Editing a nanobody against a phosphopantetheine-binding protein

The target was a phosphopantetheine-binding protein from Nitrospirota, possibly a single domain of it.

Target sequence: MTEEVDMTREEVKDNLVKIIGEVLPGEDVSDIADDNVPFVNRVEMDSMDFLDIVLSLTKEYKIDIPDSDFSHLRTMKDTLDYLMPKIS

Starting nanobody, numbered sequentially along the chain: QVQLQESGGGLVQAGGSLRLSCAASGHTFILYLVGWFRQAPGKEREFVGAINLLSDSISYADSVKDRFTISRDNAKNTVYLEMNNLKPEDTAVYYCAATRAGTRISTGPEEYDYWGQGTQVTVSS

Folding the sequences together gives this model.
Amino acid sequence: MTEEVDMTREEVKDNLVKIIGEVLPGEDVSDIADDNVPFVNRVEMDSMDFLDIVLSLTKEYKIDIPDSDFSHLRTMKDTLDYLMPKIS
Amino acid sequence: QVQLQESGGGLVQAGGSLRLSCAASGHTFILYLVGWFRQAPGKEREFVGAINLLSDSISYADSVKDRFTISRDNAKNTVYLEMNNLKPEDTAVYYCAATRAGTRISTGPEEYDYWGQGTQVTVSS
């Protein structure tokens, strides 16, 4: 159930926490919502995990995330700043 | 494929400083572990330090830990090695190398898939 137009920043944030938890089922994701801390400071993640998260985002929101934009997806704040314009 | 190019080597007097650059081609550099290695004549390649660009973890060889600093500029797809208080023992060809980021920092040269051509650093006494 995805609706591009009606999601708030908080709803997108909650969904991102859910996606990260699904990609990393053995990790505690309760504190990844800190806006300015890289996700990798809270959870162990390799390059394949990162790509799986990106894939989940592209499928859920029906958007393209080119490789050149990956550096924008390191913290909750940067990721939401990136996603909100593309899903609205 | 990632292509790597070192620059910034040269001749410097003991106690001096140099900054090496490792520029990468490609848009997925954030997914890489980037390591610095050095090789003096007649010796094997030696780990100097590395940065995991995904996690921002950094590790240094004990011999350089207080004198060298690794940093990055994501906009330029570049990793730097700032070398301070240089000693004649630091004389070597310096290489940057890259491999896909795991969860730990690899220190063995055999674990790195991509290599630059190297840049010479010569420290005179």

All structures and changes in binding described here were computed, and none was checked by measurement.

The first round made the edit I30F in the binder's CDR1. The change was predicted to help binding greatly. Isoleucine had rested against target F70, S71 and R74, and phenylalanine kept those neighbors while also reaching F50. A ring lying between two target phenylalanines probably buried more nonpolar surface. Elsewhere, binder L31 lost touch with target F70, and binder D56 lost its salt bridge to target R74. I30F entered the running best.

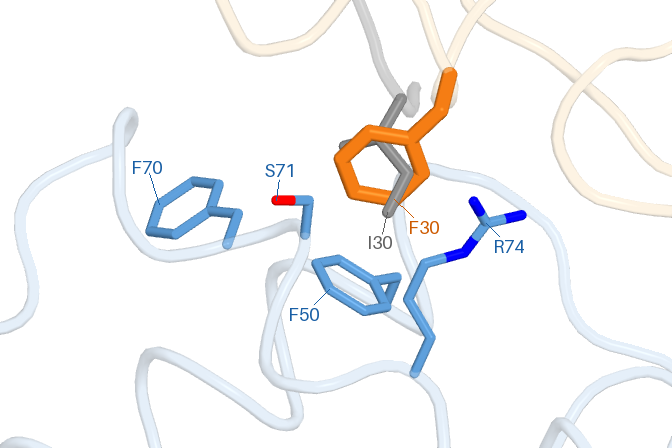
I30F beside target F50, F70, S71 and R74, with the old side chain gray, the new one orange and target residues blue. Dashes in these pictures mark polar contacts in a single prediction; some don't hold up in repeat predictions, and the text doesn't count them.

The next round tried L54D in CDR2. In predicted binding, it made the binder far inferior to the running best. Leucine had lain against target V40 and D46, whereas the variant could not be placed reliably on the target. Aspartate would offer valine little nonpolar surface and bring a negative charge near D46, a likely double penalty. Leucine stayed.

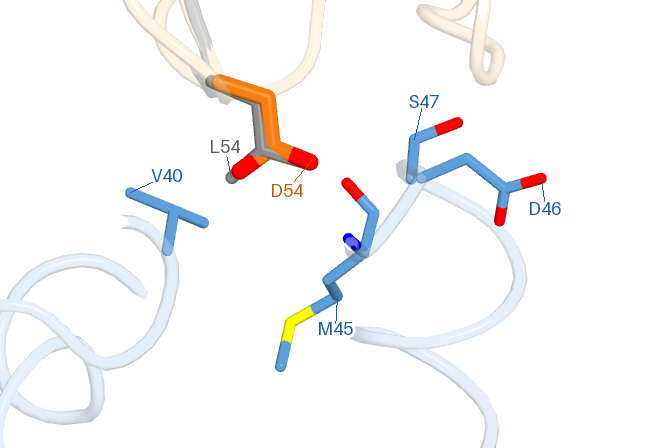
L54D laid onto the earlier design's pose, near target V40, M45, D46 and S47.

S55L in CDR2 was then combined with G102H in CDR3. Predicted affinity fell sharply relative to the running best. The serine had only grazed target V40, and the glycine target D46. With both enlarged, no dependable binding arrangement emerged. Crowding or the loss of glycine's flexibility could have been responsible, and neither edit was kept.

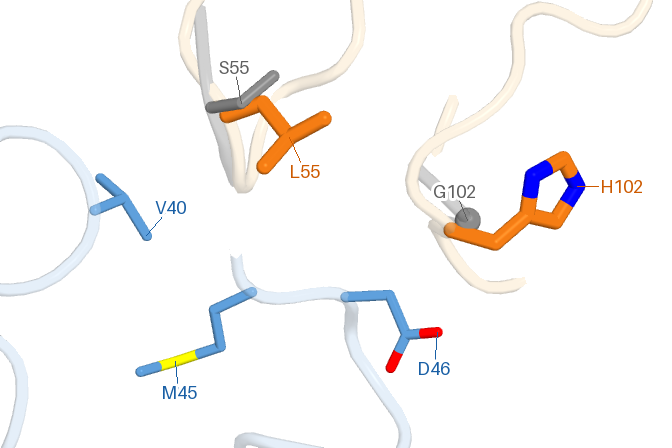
S55L and G102H laid onto the earlier design's pose, near target V40, M45 and D46.

The fourth round paired L54F in CDR2 with R100L in CDR3. These changes were predicted to help binding. Phenylalanine extended leucine's contacts with target V40 and D46 to M45, S47 and F50, and a hydrogen bond involving backbone linked it to R74. Binder L31 gained a backbone hydrogen bond to target S47. Position 100 skimmed target S47, M48 and L51 both before and after, but removing a charge beside that largely nonpolar patch may have mattered too. Both edits were carried forward, with the credit undivided.

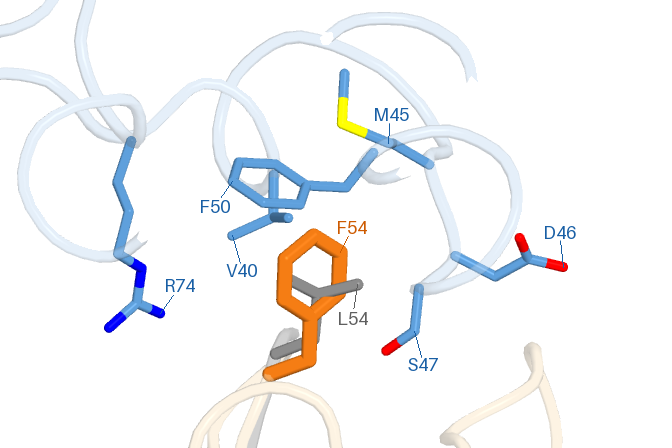
L54F among target V40, M45, D46, S47, F50 and R74.

F30M and F54W followed, in CDR1 and CDR2. For binding the target, the pair presumably left the binder far inferior to the running best. Methionine held target F70, S71 and R74 but gave up F50, while binder L31 regained F70. Tryptophan packed against the same residues as phenylalanine, exchanging the hydrogen bond to target R74 for one to the M45 backbone. The lost aromatic contact at position 30 was a plausible cause, though tryptophan's bulk could also have contributed. Both phenylalanines remained.

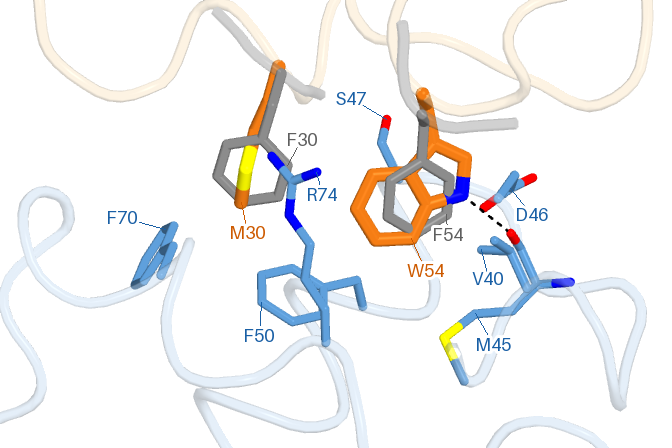
F54W and F30M with target V40, M45, D46, S47, F50, F70 and R74.

The sixth round replaced two threonines, through T28L in CDR1 and T103I in CDR3. Computed affinity increased over the running best. Leucine met target D67 and F70, as threonine had. Isoleucine kept target E44 and added M45 and D46. Even beside acidic residues, a nonpolar side chain can cover backbone and side-chain carbons, which may explain the gain. Both edits joined the running best.

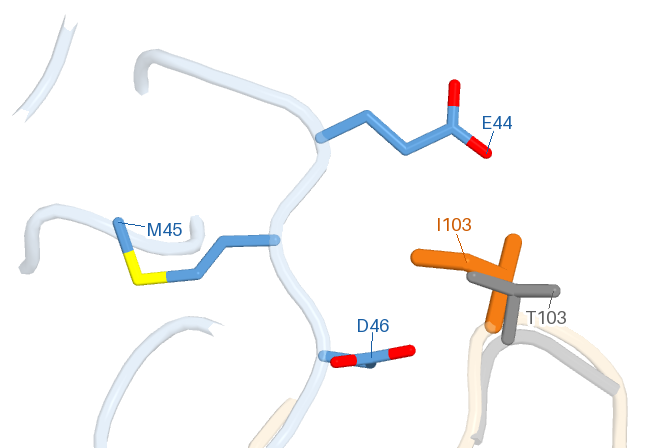
T103I beside target E44, M45 and D46.

Next came L28R and F30V, both in CDR1. The changes were predicted to hurt binding badly. Arginine retained target D67 and F70 and formed a salt bridge with D67, but valine made no lasting contact where phenylalanine had touched four residues. Other contacts shifted, with binder H27 leaving target S68 and a backbone hydrogen bond to target S47 passing from binder L31 to A101. The salt bridge apparently could not offset the vacated aromatic site, and the pair was dropped.

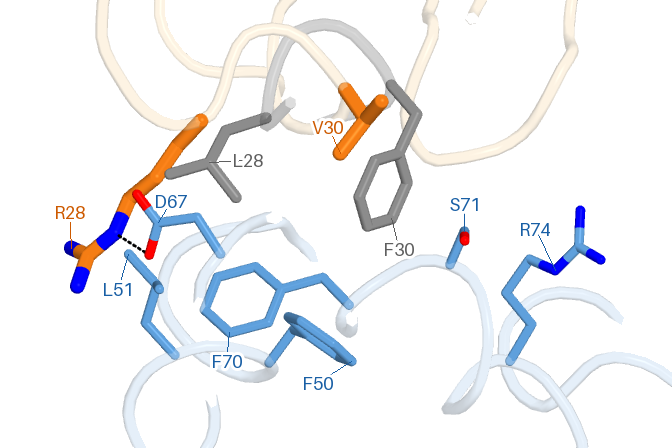
L28R and F30V with target F50, L51, D67, F70, S71 and R74.

The eighth round introduced A101H and I103H in CDR3. In modelled binding, this variant was far inferior to the running best. Alanine had formed a backbone-to-backbone hydrogen bond with target S47, whereas H101 had no stable partner. H103 hydrogen-bonded to target E44 and still touched D46, but lost M45. The new polar contact seemed poor compensation for the backbone bond and nonpolar packing, and neither histidine was retained.

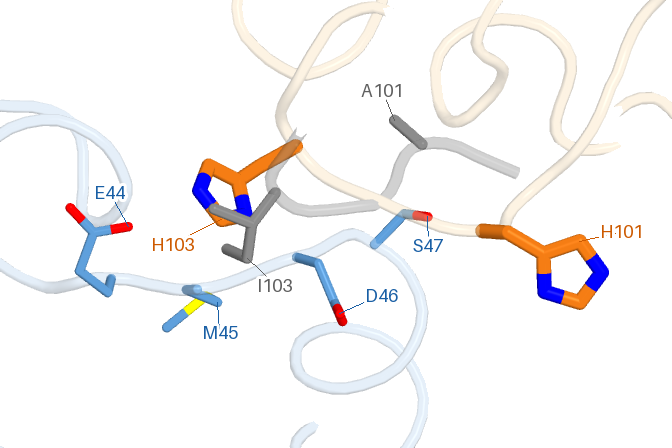
I103H and A101H near target E44, M45, D46 and S47.

L28V in CDR1 was then tried with L53I in CDR2. Expected affinity decreased steeply from that of the running best. Position 28 still met target D67 and F70, and position 53 still only brushed target R74, so the contacts did not explain the loss. Both leucines stayed.

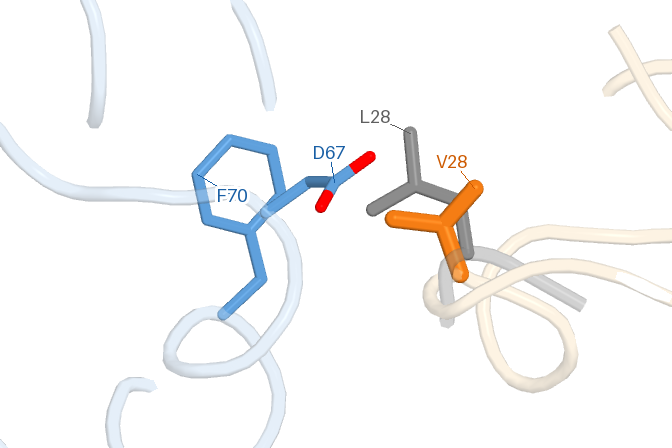
L28V beside target D67 and F70.

The tenth round made F30W and L31I in CDR1. These changes were predicted to weaken binding considerably. Tryptophan preserved all of phenylalanine's partners. Isoleucine kept the backbone hydrogen bond to target S47 and the contact with L51, but no longer packed against S47 or F50. Branching close to the backbone may have shortened its reach, or the larger ring may have disturbed the fit. Although binder A101 gained a backbone hydrogen bond to target S47, the variant was set aside.

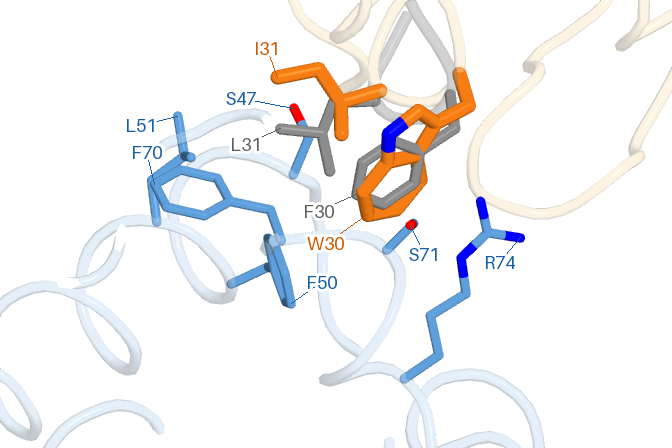
F30W and L31I with target S47, F50, L51, F70, S71 and R74.

L31Y in CDR1 and A101L in CDR3 came next. As a predicted binder of the target, the variant was far inferior to the running best. Both original residues had hydrogen-bonded to target S47 through backbone, and L31 had also nestled against F50 and L51. The variant had no well-defined position on the target, perhaps because such close approaches left little room for larger side chains. Both edits were discarded.

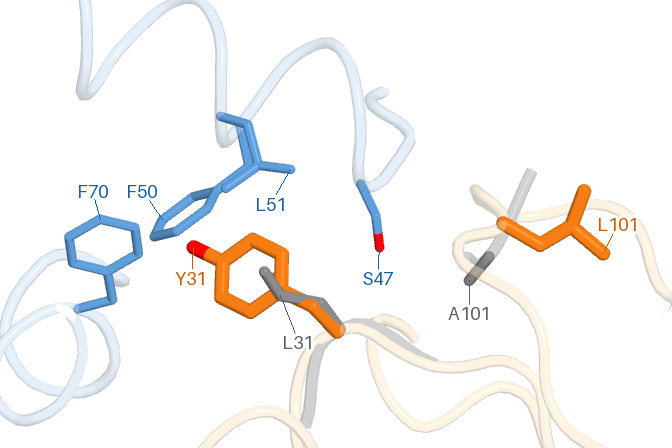
L31Y and A101L laid onto the earlier design's pose, near target S47, F50, L51 and F70.

The twelfth round combined H27D and F30Y in CDR1. Predicted affinity dropped far below that of the running best. Histidine had touched target D67 and S68, and phenylalanine had occupied the site by F50 and F70, but the variant's placement was uncertain. Aspartate may have been repelled by D67, or tyrosine's hydroxyl may have been buried without a partner. The running best was unchanged.

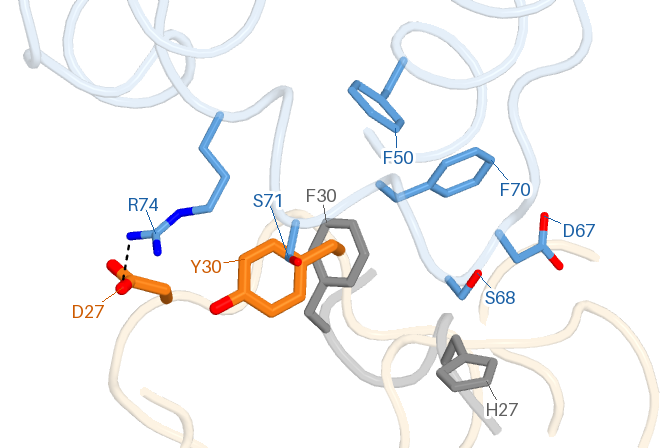
F30Y and H27D with target F50, D67, S68, F70, S71 and R74.

F54L in CDR2 was then paired with A101P in CDR3. The changes were predicted to hurt binding severely, and no trustworthy complex was obtained. Leucine offered less surface to the target patch around V40 and F50. Proline, which restricts the backbone and lacks an amide hydrogen, could have disrupted alanine's hydrogen bond with target S47. The pair was not kept.

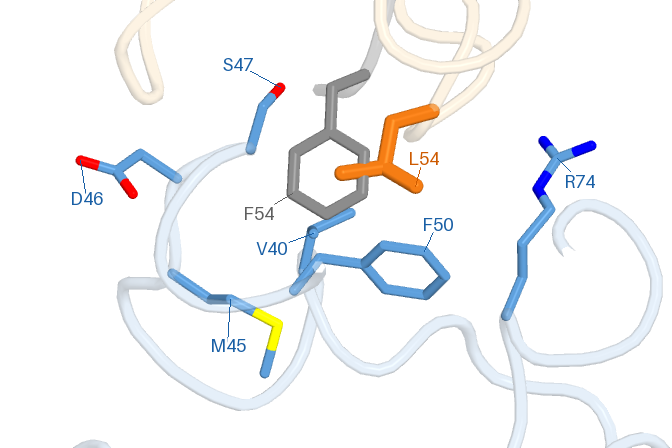
F54L near target V40, M45, D46, S47, F50 and R74.

The fourteenth round made F54L alone. In predicted binding, it left the binder about on par with the running best. Leucine held target V40, D46 and S47 while giving up M45 and F50, so the ring's extra contacts appeared dispensable. This pointed to A101P as the main liability in the preceding round, and suggested that R100L had contributed to the gain in the fourth. F54 was retained.

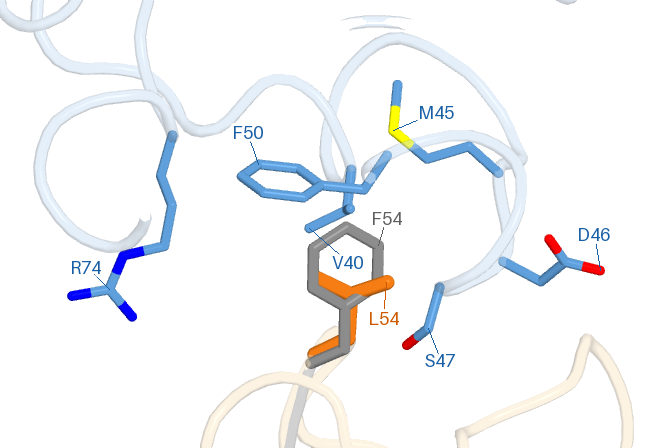
F54L with target V40, M45, D46, S47, F50 and R74.

I103L followed in CDR3. Computed affinity was roughly maintained relative to the running best. Leucine covered target E44, M45 and D46 just as isoleucine had, suggesting that this site was indifferent to where the side chain branched. Isoleucine stayed.

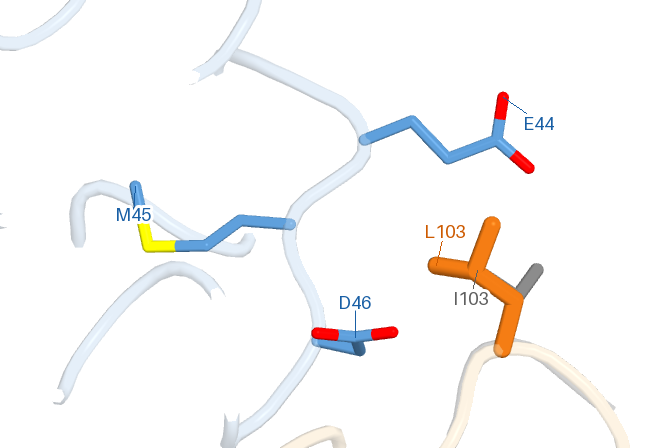
I103L beside target E44, M45 and D46.

The sixteenth round made L100I and A101G in CDR3. The changes were predicted to harm binding greatly. Leucine had packed against target L51, whereas isoleucine only grazed S47 and M48. Glycine still made a backbone hydrogen bond to target S47, but may have loosened the loop. Either that flexibility or the lost L51 contact could have caused the decline, and both edits were dropped.

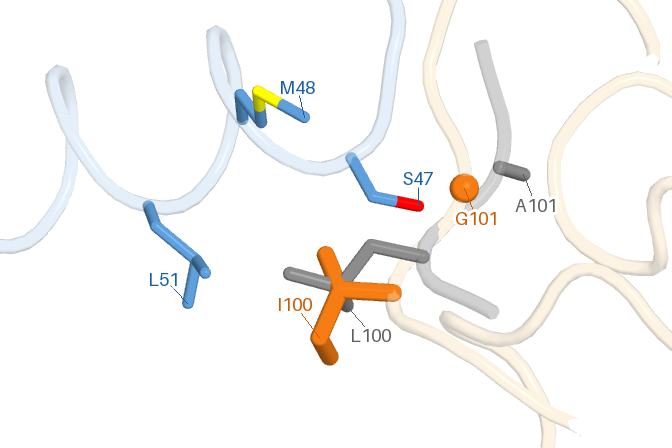
A101G and L100I near target S47, M48 and L51.

The best design overall was that of the sixth round, carrying T28L, I30F, L54F, R100L and T103I. It was predicted to bind far better than the starting nanobody, with a confidently modelled interface.

Final sequence: QVQLQESGGGLVQAGGSLRLSCAASGHLFFLYLVGWFRQAPGKEREFVGAINLFSDSISYADSVKDRFTISRDNAKNTVYLEMNNLKPEDTAVYYCAATLAGIRISTGPEEYDYWGQGTQVTVSS

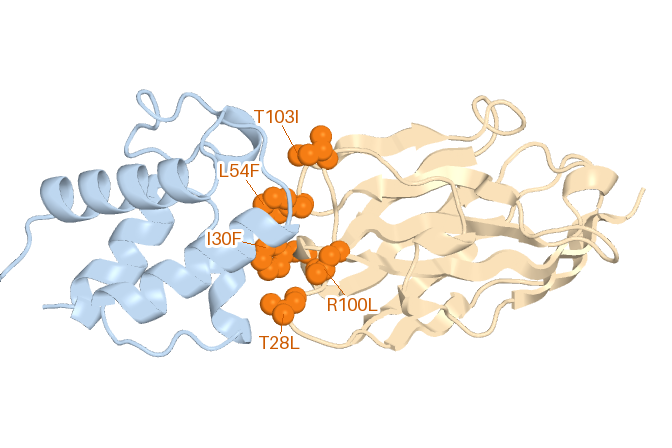
The final complex, with the target pale blue, the binder pale orange and the side chains changed from the start as orange spheres.

Against this target, the predictions favored well-fitted nonpolar side chains around a pair of backbone hydrogen bonds. The clearest preference was for phenylalanine at binder position 30, spanning target F50 and F70. Position 54 accepted phenylalanine or leucine against target V40 and D46, and position 103 accepted isoleucine or leucine along target E44 to D46. Binder L31 and A101 supplied the bonds to target S47. Leucines at 28 and 100 covered target F70 and L51 respectively, while binder H27 lay against target D67 and S68.

The predictions disfavored aspartate at position 54 and, very probably, proline at 101. More tentatively, since the edits came in pairs, they argued against replacing F30, L31 or A101, swapping leucine for valine at 28 or isoleucine at 100, enlarging positions 55 and 102, or putting an acid at 27. Variants that gained a salt bridge or side-chain hydrogen bond while surrendering nonpolar packing were consistently predicted to bind worse.